Interviewer: The target is the Colicin D immunity protein domain-containing protein from Companilactobacillus.

Its sequence is: MGAINNKYRLLETNVLLDRFLTYREVFSEHFKTMKVIERGEALRYETYSRLADNYISNVHRFIKLCEDYIEKYHLENSQLTDKLNDYLMEVIDAISCLDTDHNVIDHSKLEKSKQKIHQKELEFMNAIGLLAN

The starting minibinder is: MSKYAKQVKELMRRIIEKIEELIEEGELSRGSLKHHAAVAESAFSVWYDKYPDDEEIAELYRKIKEIKESL

Here is the predicted structure of the unmutated complex.
Amino acid sequence: MGAINNKYRLLETNVLLDRFLTYREVFSEHFKTMKVIERGEALRYETYSRLADNYISNVHRFIKLCEDYIEKYHLENSQLTDKLNDYLMEVIDAISCLDTDHNVIDHSKLEKSKQKIHQKELEFMNAIGLLAN
Amino acid sequence: MSKYAKQVKELMRRIIEKIEELIEEGELSRGSLKHHAAVAESAFSVWYDKYPDDEEIAELYRKIKEIKESL
Repeated sequence: MGAINNKYRLLETNVLLDRFLTYREVFSEHFKTMKVIERGEALRYETYSRLADNYISNVHRFIKLCEDYIEKYHLENSQLTDKLNDYLMEVIDAISCLDTDHNVIDHSKLEKSKQKIHQKELEFMNAIGLLAN
Repeated sequence: MSKYAKQVKELMRRIIEKIEELIEEGELSRGSLKHHAAVAESAFSVWYDKYPDDEEIAELYRKIKEIKESL
């Protein structure tokens, strides 16, 4: 069977998991920053624009890193990539909670996005666990 | 073409459909929609760079850029 392949996939998927958890913290900090801005503790419109730019950059870097790992470790046909793509959909969608025209955060959308992202995080981490087998 | 390239195209189509739906609903501000399109465009650039000869990926990348410019 593929016991040797499973061993290598476990090591490789652990690296991807580490990168995923790092970016999970990055995105979590963006959402916390949004709440700080809302409380009136920081300047409004220019801060939202910079937050959006940083979010865009971090999503780009995360996707690039994931693509490099998928190619390097030949994960193209794994269940992992389906769950990663579902996660990316929600992460990309979440930035819509920033309303720069009115300098506000759509709280209902932010909380719904956080819930959807969390659900997809759990599904992705479960998929990594299945590859270990 | 790999199975993953097919999955990427499906994701790209879903993202465009979502943004178009949000534009049609008219409840989000233009600024919010512009950020959504900008993140999507940035993401699509990664996939376009990886699959530069895939005609559908190139079309989807062109489409998101048009959407972003319209906002």

Designer: Every structure and binding outcome here is a computed prediction, not a measurement.

Interviewer: What do the binder substitutions Y4R, H36N, V39Y and W47V do?

Designer: Together they are predicted to be strongly deleterious. On the binder's second helix, W47 lies against target I63 and hydrogen bonds to E67, whereas valine finds no lasting contact. Y39 puts a bigger ring among the hydrophobic target residues that valine already reaches, and N36 trades target I92 and D93 for I95. R4 gains a salt bridge to target E67 as binder K50 loses its own. Lost packing and crowding may both contribute.

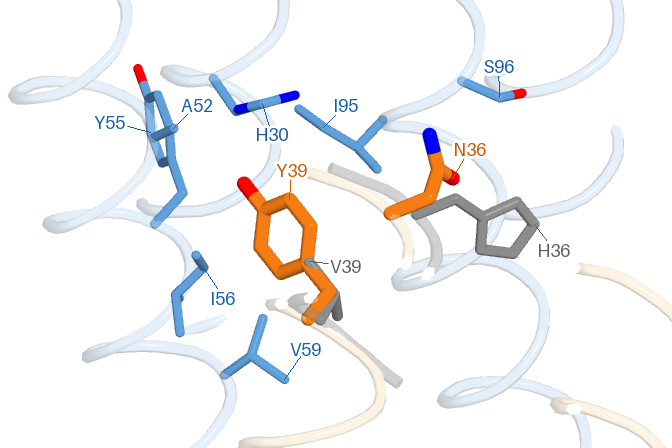
V39Y and H36N, with old side chains gray and new ones orange, beside target I56, V59 and I95 in blue. These views use one predicted model apiece and draw its polar contacts as dashes; the text goes by what most predictions agree on, which may be fewer bonds.

Interviewer: How about Q7Y and L11W, on the first helix?

Designer: They are predicted to impair binding severely, and the variant has no reliable placement on the target. In the starting design, Q7 hydrogen bonds to target T81 and D82, and L11 rests on target N85 and M89. Aromatic rings may be too bulky there.

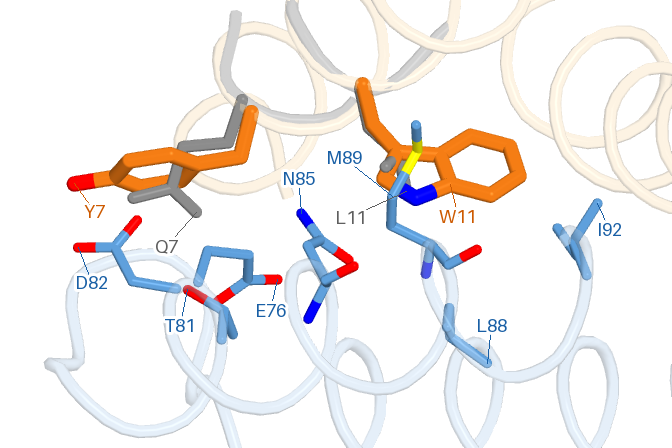
L11W and Q7Y, overlaid on the earlier pose, with target T81, D82, N85 and M89.

Interviewer: And K3H, V39W, S42L and A43M?

Designer: This variant is predicted to be damaging. H3 adds a hydrogen bond to target D82, W39 adds one to target D53, and M43 reaches into the target's I56, V59, I63 and I92 patch. But leucine cannot keep serine's side-chain hydrogen bond to target H60, and binder S32 and H35 lose some contact with the target loop at L98 and T100. The added bulk may disturb how the helix sits.

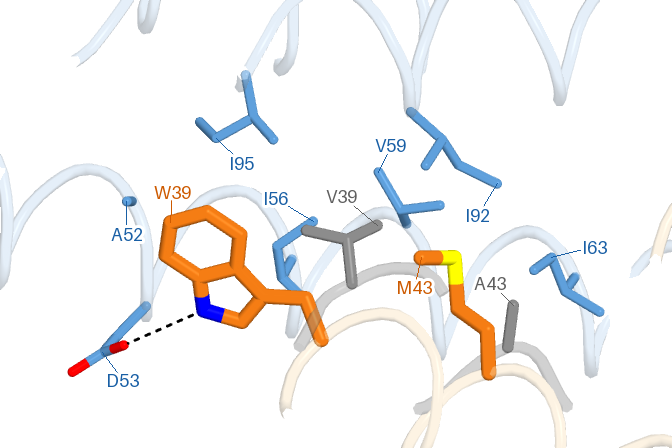
V39W and A43M with target D53, I56, V59, I63 and I92.

Interviewer: What happens with I15Q, S32D, H36W and V39I?

Designer: The set is predicted to be highly deleterious, with no dependable pose. Originally, I15 touches target M89, H36 and V39 flank target I92, and the S32 hydroxyl bonds to the target backbone at S96 and L98. Aspartate would bring negative charge near target D99, while W36 and I39 need more room, so there are several possible causes.

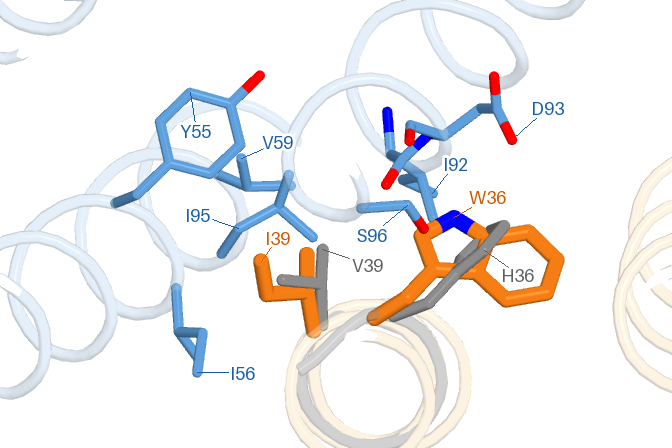
V39I and H36W, placed on the earlier pose, with target I56, I92, D93 and I95.

Interviewer: What about R30N with V39Q?

Designer: That pair is predicted to impair binding greatly, and its position on the target is uncertain. R30 only grazes target D101, while V39 sits among target I56, V59, I92 and I95. Burying a polar amide in that hydrophobic patch seems the likelier problem.

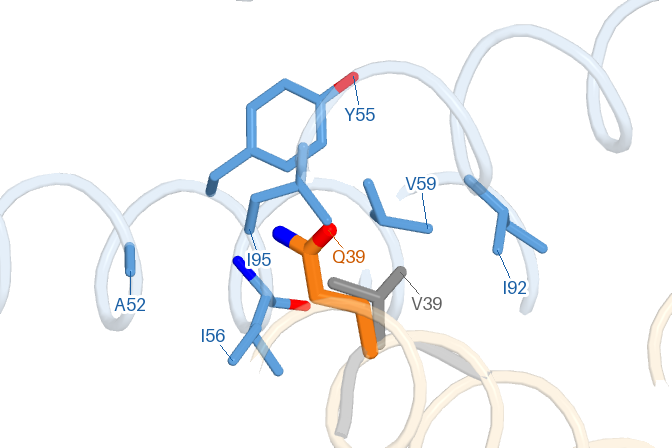
V39Q, superimposed on the earlier pose, among target I56, V59, I92 and I95.

Interviewer: And R14K with V39A?

Designer: This is predicted to be strongly beneficial, and it becomes the best design so far. Alanine only brushes the patch that valine presses against. On the first helix, K14 keeps arginine's contact with target M89 but drops the salt bridge to D86. Lost contacts do not explain a gain, though a smaller residue at 39 may let the second helix settle more comfortably. Both substitutions carry forward.

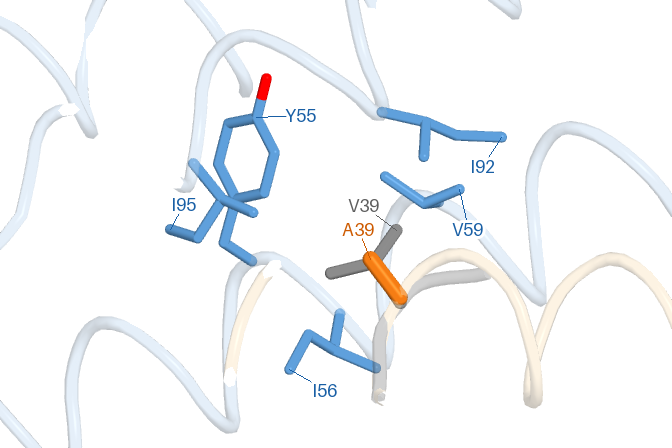
V39A with target I56, V59, I92 and I95.

Interviewer: From there, what do Y4E and Q7E do?

Designer: They are predicted to be very damaging, leaving no trustworthy pose. Y4 hydrogen bonds to target E67 and lies against I70, E76 and T81, while Q7 bonds to target T81 and D82. That surface is already acidic, so it plausibly repels the glutamates.

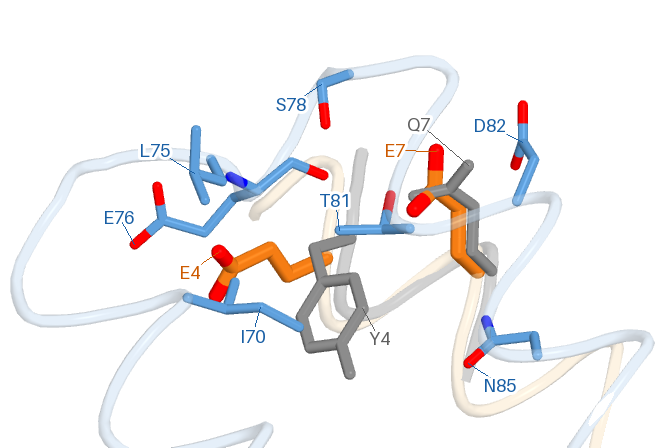
Y4E and Q7E, overlaid on the earlier pose, with target I70, E76, T81 and D82.

Interviewer: What about S32H with A39V?

Designer: The variant is predicted to be severely deleterious. The binder adopts a different pose, with V39 against the target's N14 and D18. H32 makes no consistent contact, so serine's bonds to the target backbone are gone. Enlarging both residues may spoil the original fit.

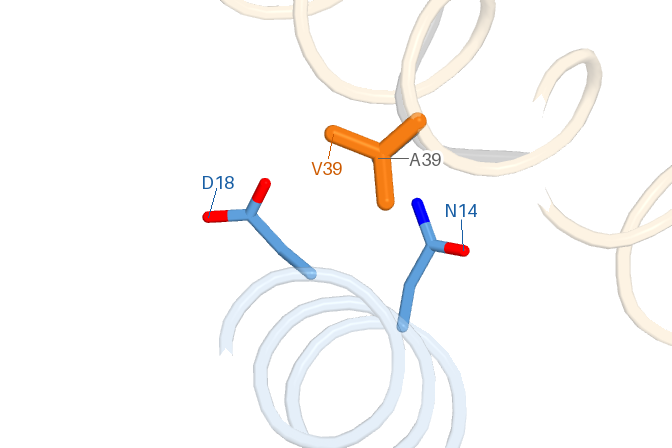
A39V beside target N14 and D18, with the old binder laid onto the new pose.

Interviewer: And K3Y with S32W?

Designer: These are predicted to impair binding sharply, and no convincing pose emerges. K3 has no stable target contact to lose. Suspicion therefore falls on tryptophan, which probably cannot fit where serine tucks against target S96 and L98.

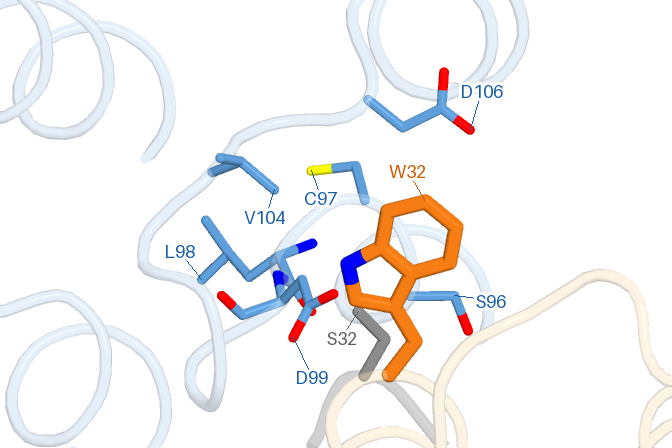
S32W with target S96, L98 and D99.

Interviewer: How do L11S and K50N fare?

Designer: They are predicted to be deleterious. Serine gives up leucine's packing against target M89 and hardly reaches N85. Toward the end of the second helix, N50 replaces lysine's salt bridge to target E67 with a hydrogen bond. Either loss could matter.

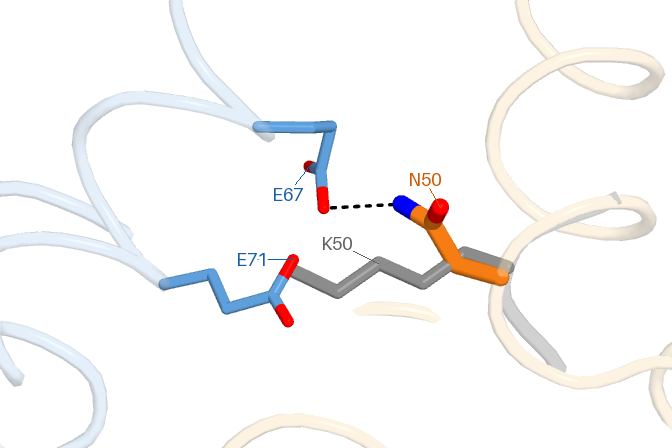
K50N with target E67 and E71.

Interviewer: What of L11Q, K14V, S32L and H36T?

Designer: The combination is predicted to be highly damaging, and the binder cannot be placed reliably. It alters L11 and K14, which cover target M89, and H36, which lies over target I92, D93 and S96. It also removes the hydroxyl at 32, a plausible cost that cannot be separated from the others.

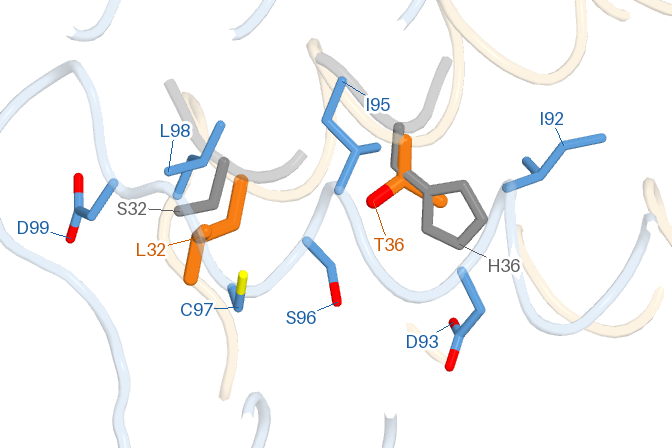
S32L and H36T with target I92, D93, S96 and L98.

Interviewer: And K3T, K18I, S32A and H35F?

Designer: This variant is predicted to impair binding severely, again without a settled pose. The lysines make little contact, but H35 nestles against target A52 and I95 and hydrogen bonds to T100. Neither phenylalanine nor alanine has a polar side chain, so the hold on the target loop probably suffers.

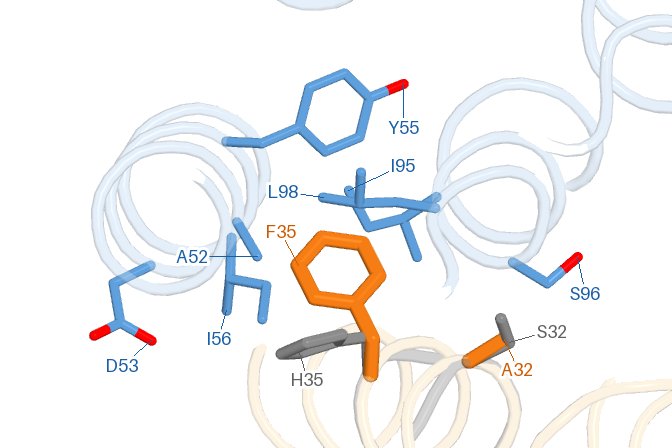
H35F and S32A, placed on the earlier pose, with target A52, I95, S96 and L98.

Interviewer: What do Y4R and W47F give?

Designer: They are predicted to improve binding, and both join the best design so far. Arginine turns tyrosine's hydrogen bond with target E67 into a salt bridge and adds a hydrogen bond to N85, as suits a long, positive side chain on an acidic surface. F47 loses tryptophan's hydrogen bond but still lies against target I63 and E67. Y4R also appears in the strongly deleterious first variant, so its companions seem to matter.

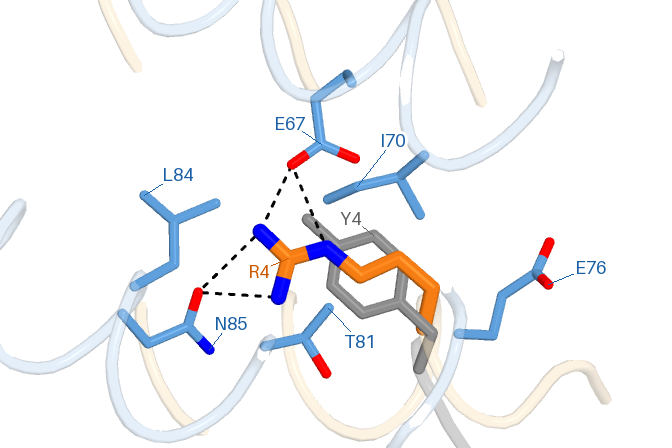
Y4R with target E67, I70, E76, T81 and N85.

Interviewer: How about R4H, K14N, G31S and H36M?

Designer: The group is predicted to be advantageous, and it carries forward as the best design so far. Glycine at 31 offers only a backbone bond to target D101, whereas serine bonds to target D99 and the backbone of T100 and D101. M36 lays a flexible, nonpolar chain over target I92, D93 and S96, giving up histidine's bond to S96. H4 exchanges the salt bridge for hydrogen bonds to target E67 and T81, and N14 largely withdraws from target M89. Closer engagement of the loop may help, but no substitution can take sole credit.

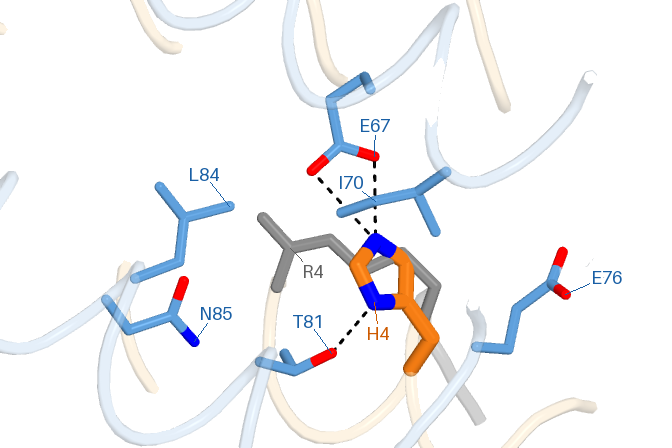
R4H with target E67, T81 and N85.

Interviewer: What happens with S32T and V46D?

Designer: They are predicted to be strongly damaging, with no credible pose. V46 sits against target H60, I63, K64 and E67, where aspartate would put a charge beside both a hydrophobic side chain and a glutamate. Threonine keeps a hydroxyl at 32, but its extra methyl may crowd the target backbone.

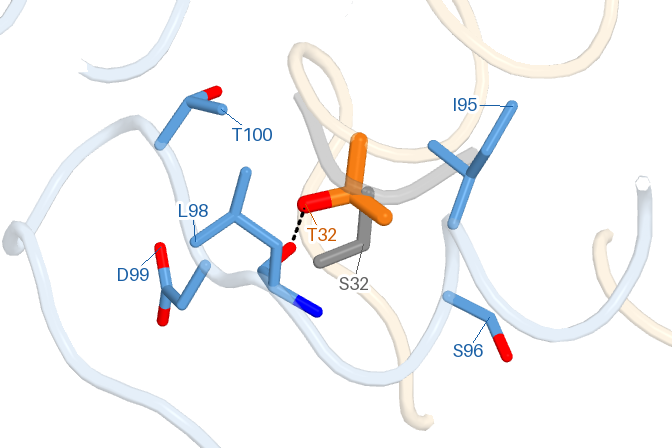
S32T with target S96, L98 and D99.

Interviewer: And L28E, S31N, S42A and F47W?

Designer: Overall they are predicted to be neutral, so none is kept. In the binder's loop, where leucine makes scant contact, E28 bonds to target S96 and pairs with K109. N31 stays on the target loop, and W47 regains a hydrogen bond to target E67. A42 loses serine's bond to the backbone of target I56. Gains and losses may cancel.

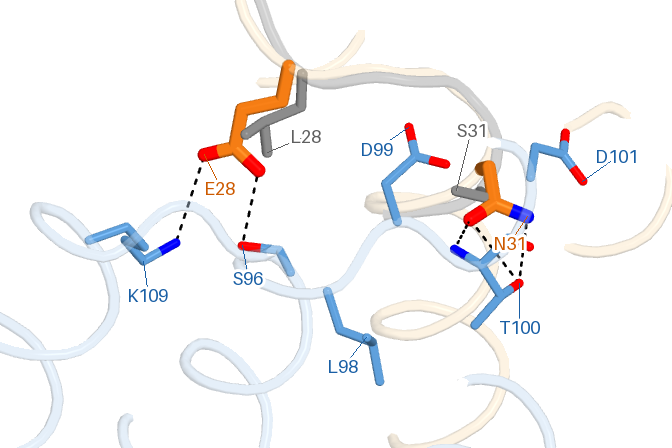
S31N and L28E with target S96, D99, T100, D101 and K109.

Interviewer: What about S32L, M36K, A38Y and A39V?

Designer: These are predicted to impair binding heavily, and the pose is unresolved. Binder S32 meets the target backbone, A38 meets target I56, and A39 meets target I92, so enlarging them could push the helix away. Lysine also brings a charge to where methionine covers target I92.

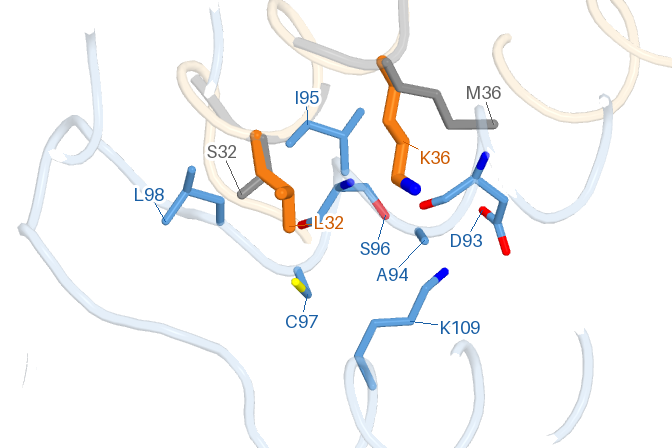
M36K and S32L, overlaid on the earlier pose, with target D93, S96 and L98.

Interviewer: How do V8I and K50Q compare?

Designer: They are predicted to be tolerated, with essentially no change, and are not carried forward. Either residue at 8 only skims target E67 and N85. Q50 loses lysine's salt bridge and its contact with target E71, yet still hydrogen bonds to E67 and rests against it. A positive charge there appears dispensable.

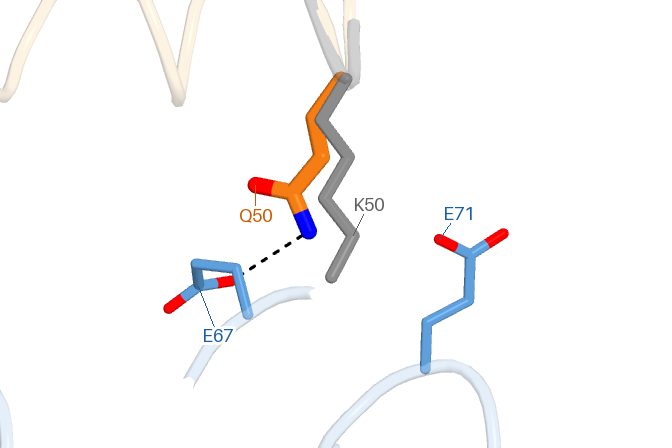
K50Q with target E67 and E71.

Interviewer: And S31N with A40Y?

Designer: The pair is predicted to be highly deleterious. Where alanine scarcely reaches target I92, tyrosine presses on it and bonds to D93. Meanwhile binder M36 loses I92, and binder H4 and Q7 lose bonds to target T81 and N85. N31 still bonds to the target loop and also occurs in a neutral variant, so bulk at 40 is the likelier cause.

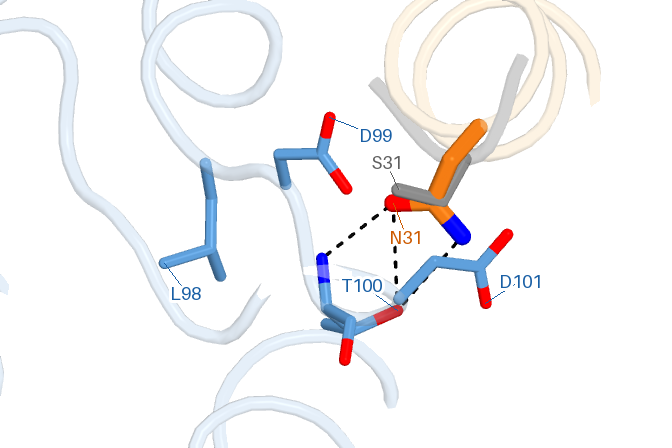
S31N with target D99, T100 and D101.

Interviewer: Which design comes out best overall?

Designer: The one carrying Y4H, R14N, G31S, H36M, V39A and W47F relative to the start. Together these are predicted to improve binding greatly, and the interface is modelled with confidence.

Its sequence is: MSKHAKQVKELMRNIIEKIEELIEEGELSRSSLKHMAAAAESAFSVFYDKYPDDEEIAELYRKIKEIKESL

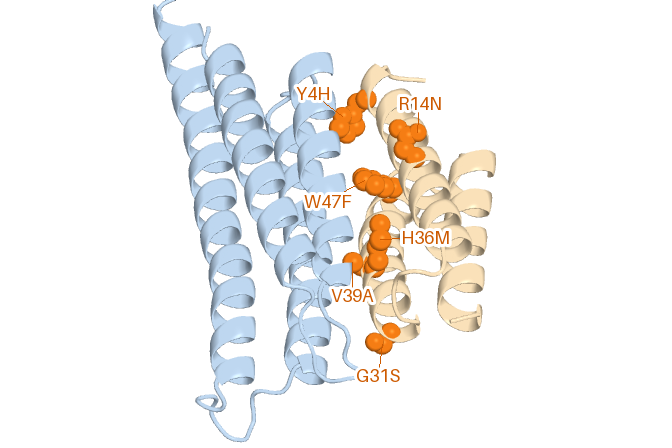
The final complex, with the target pale blue, the binder pale orange and the side chains that differ from the start as orange spheres.

Interviewer: So what does this target want from a binder?

Designer: The predictions favor a second helix with small side chains at its center and hydrogen bonding at its ends. Binder S29, S31, S32 and H35 engage the target from S96 to D101, and every variant replacing S32 fares far worse, though always alongside other substitutions. Over the target's hydrophobic I56 and I92, they favor alanines at 38 to 40, with methionine nearby at 36. Farther along, they favor nonpolar V46 and an aromatic ring at 47 against target I63, and a long polar side chain at 50 to reach target E67.

On the first helix, they favor hydrogen bond donors at 4 and 7 near target E67 and T81, and leucine at 11 against target M89. They argue against bulk at 32, 39 and 40, and against acidic residues at 4, 7 and 46. Extra contacts alone are a poor guide here, since a large predicted gain comes from a variant that gives some up.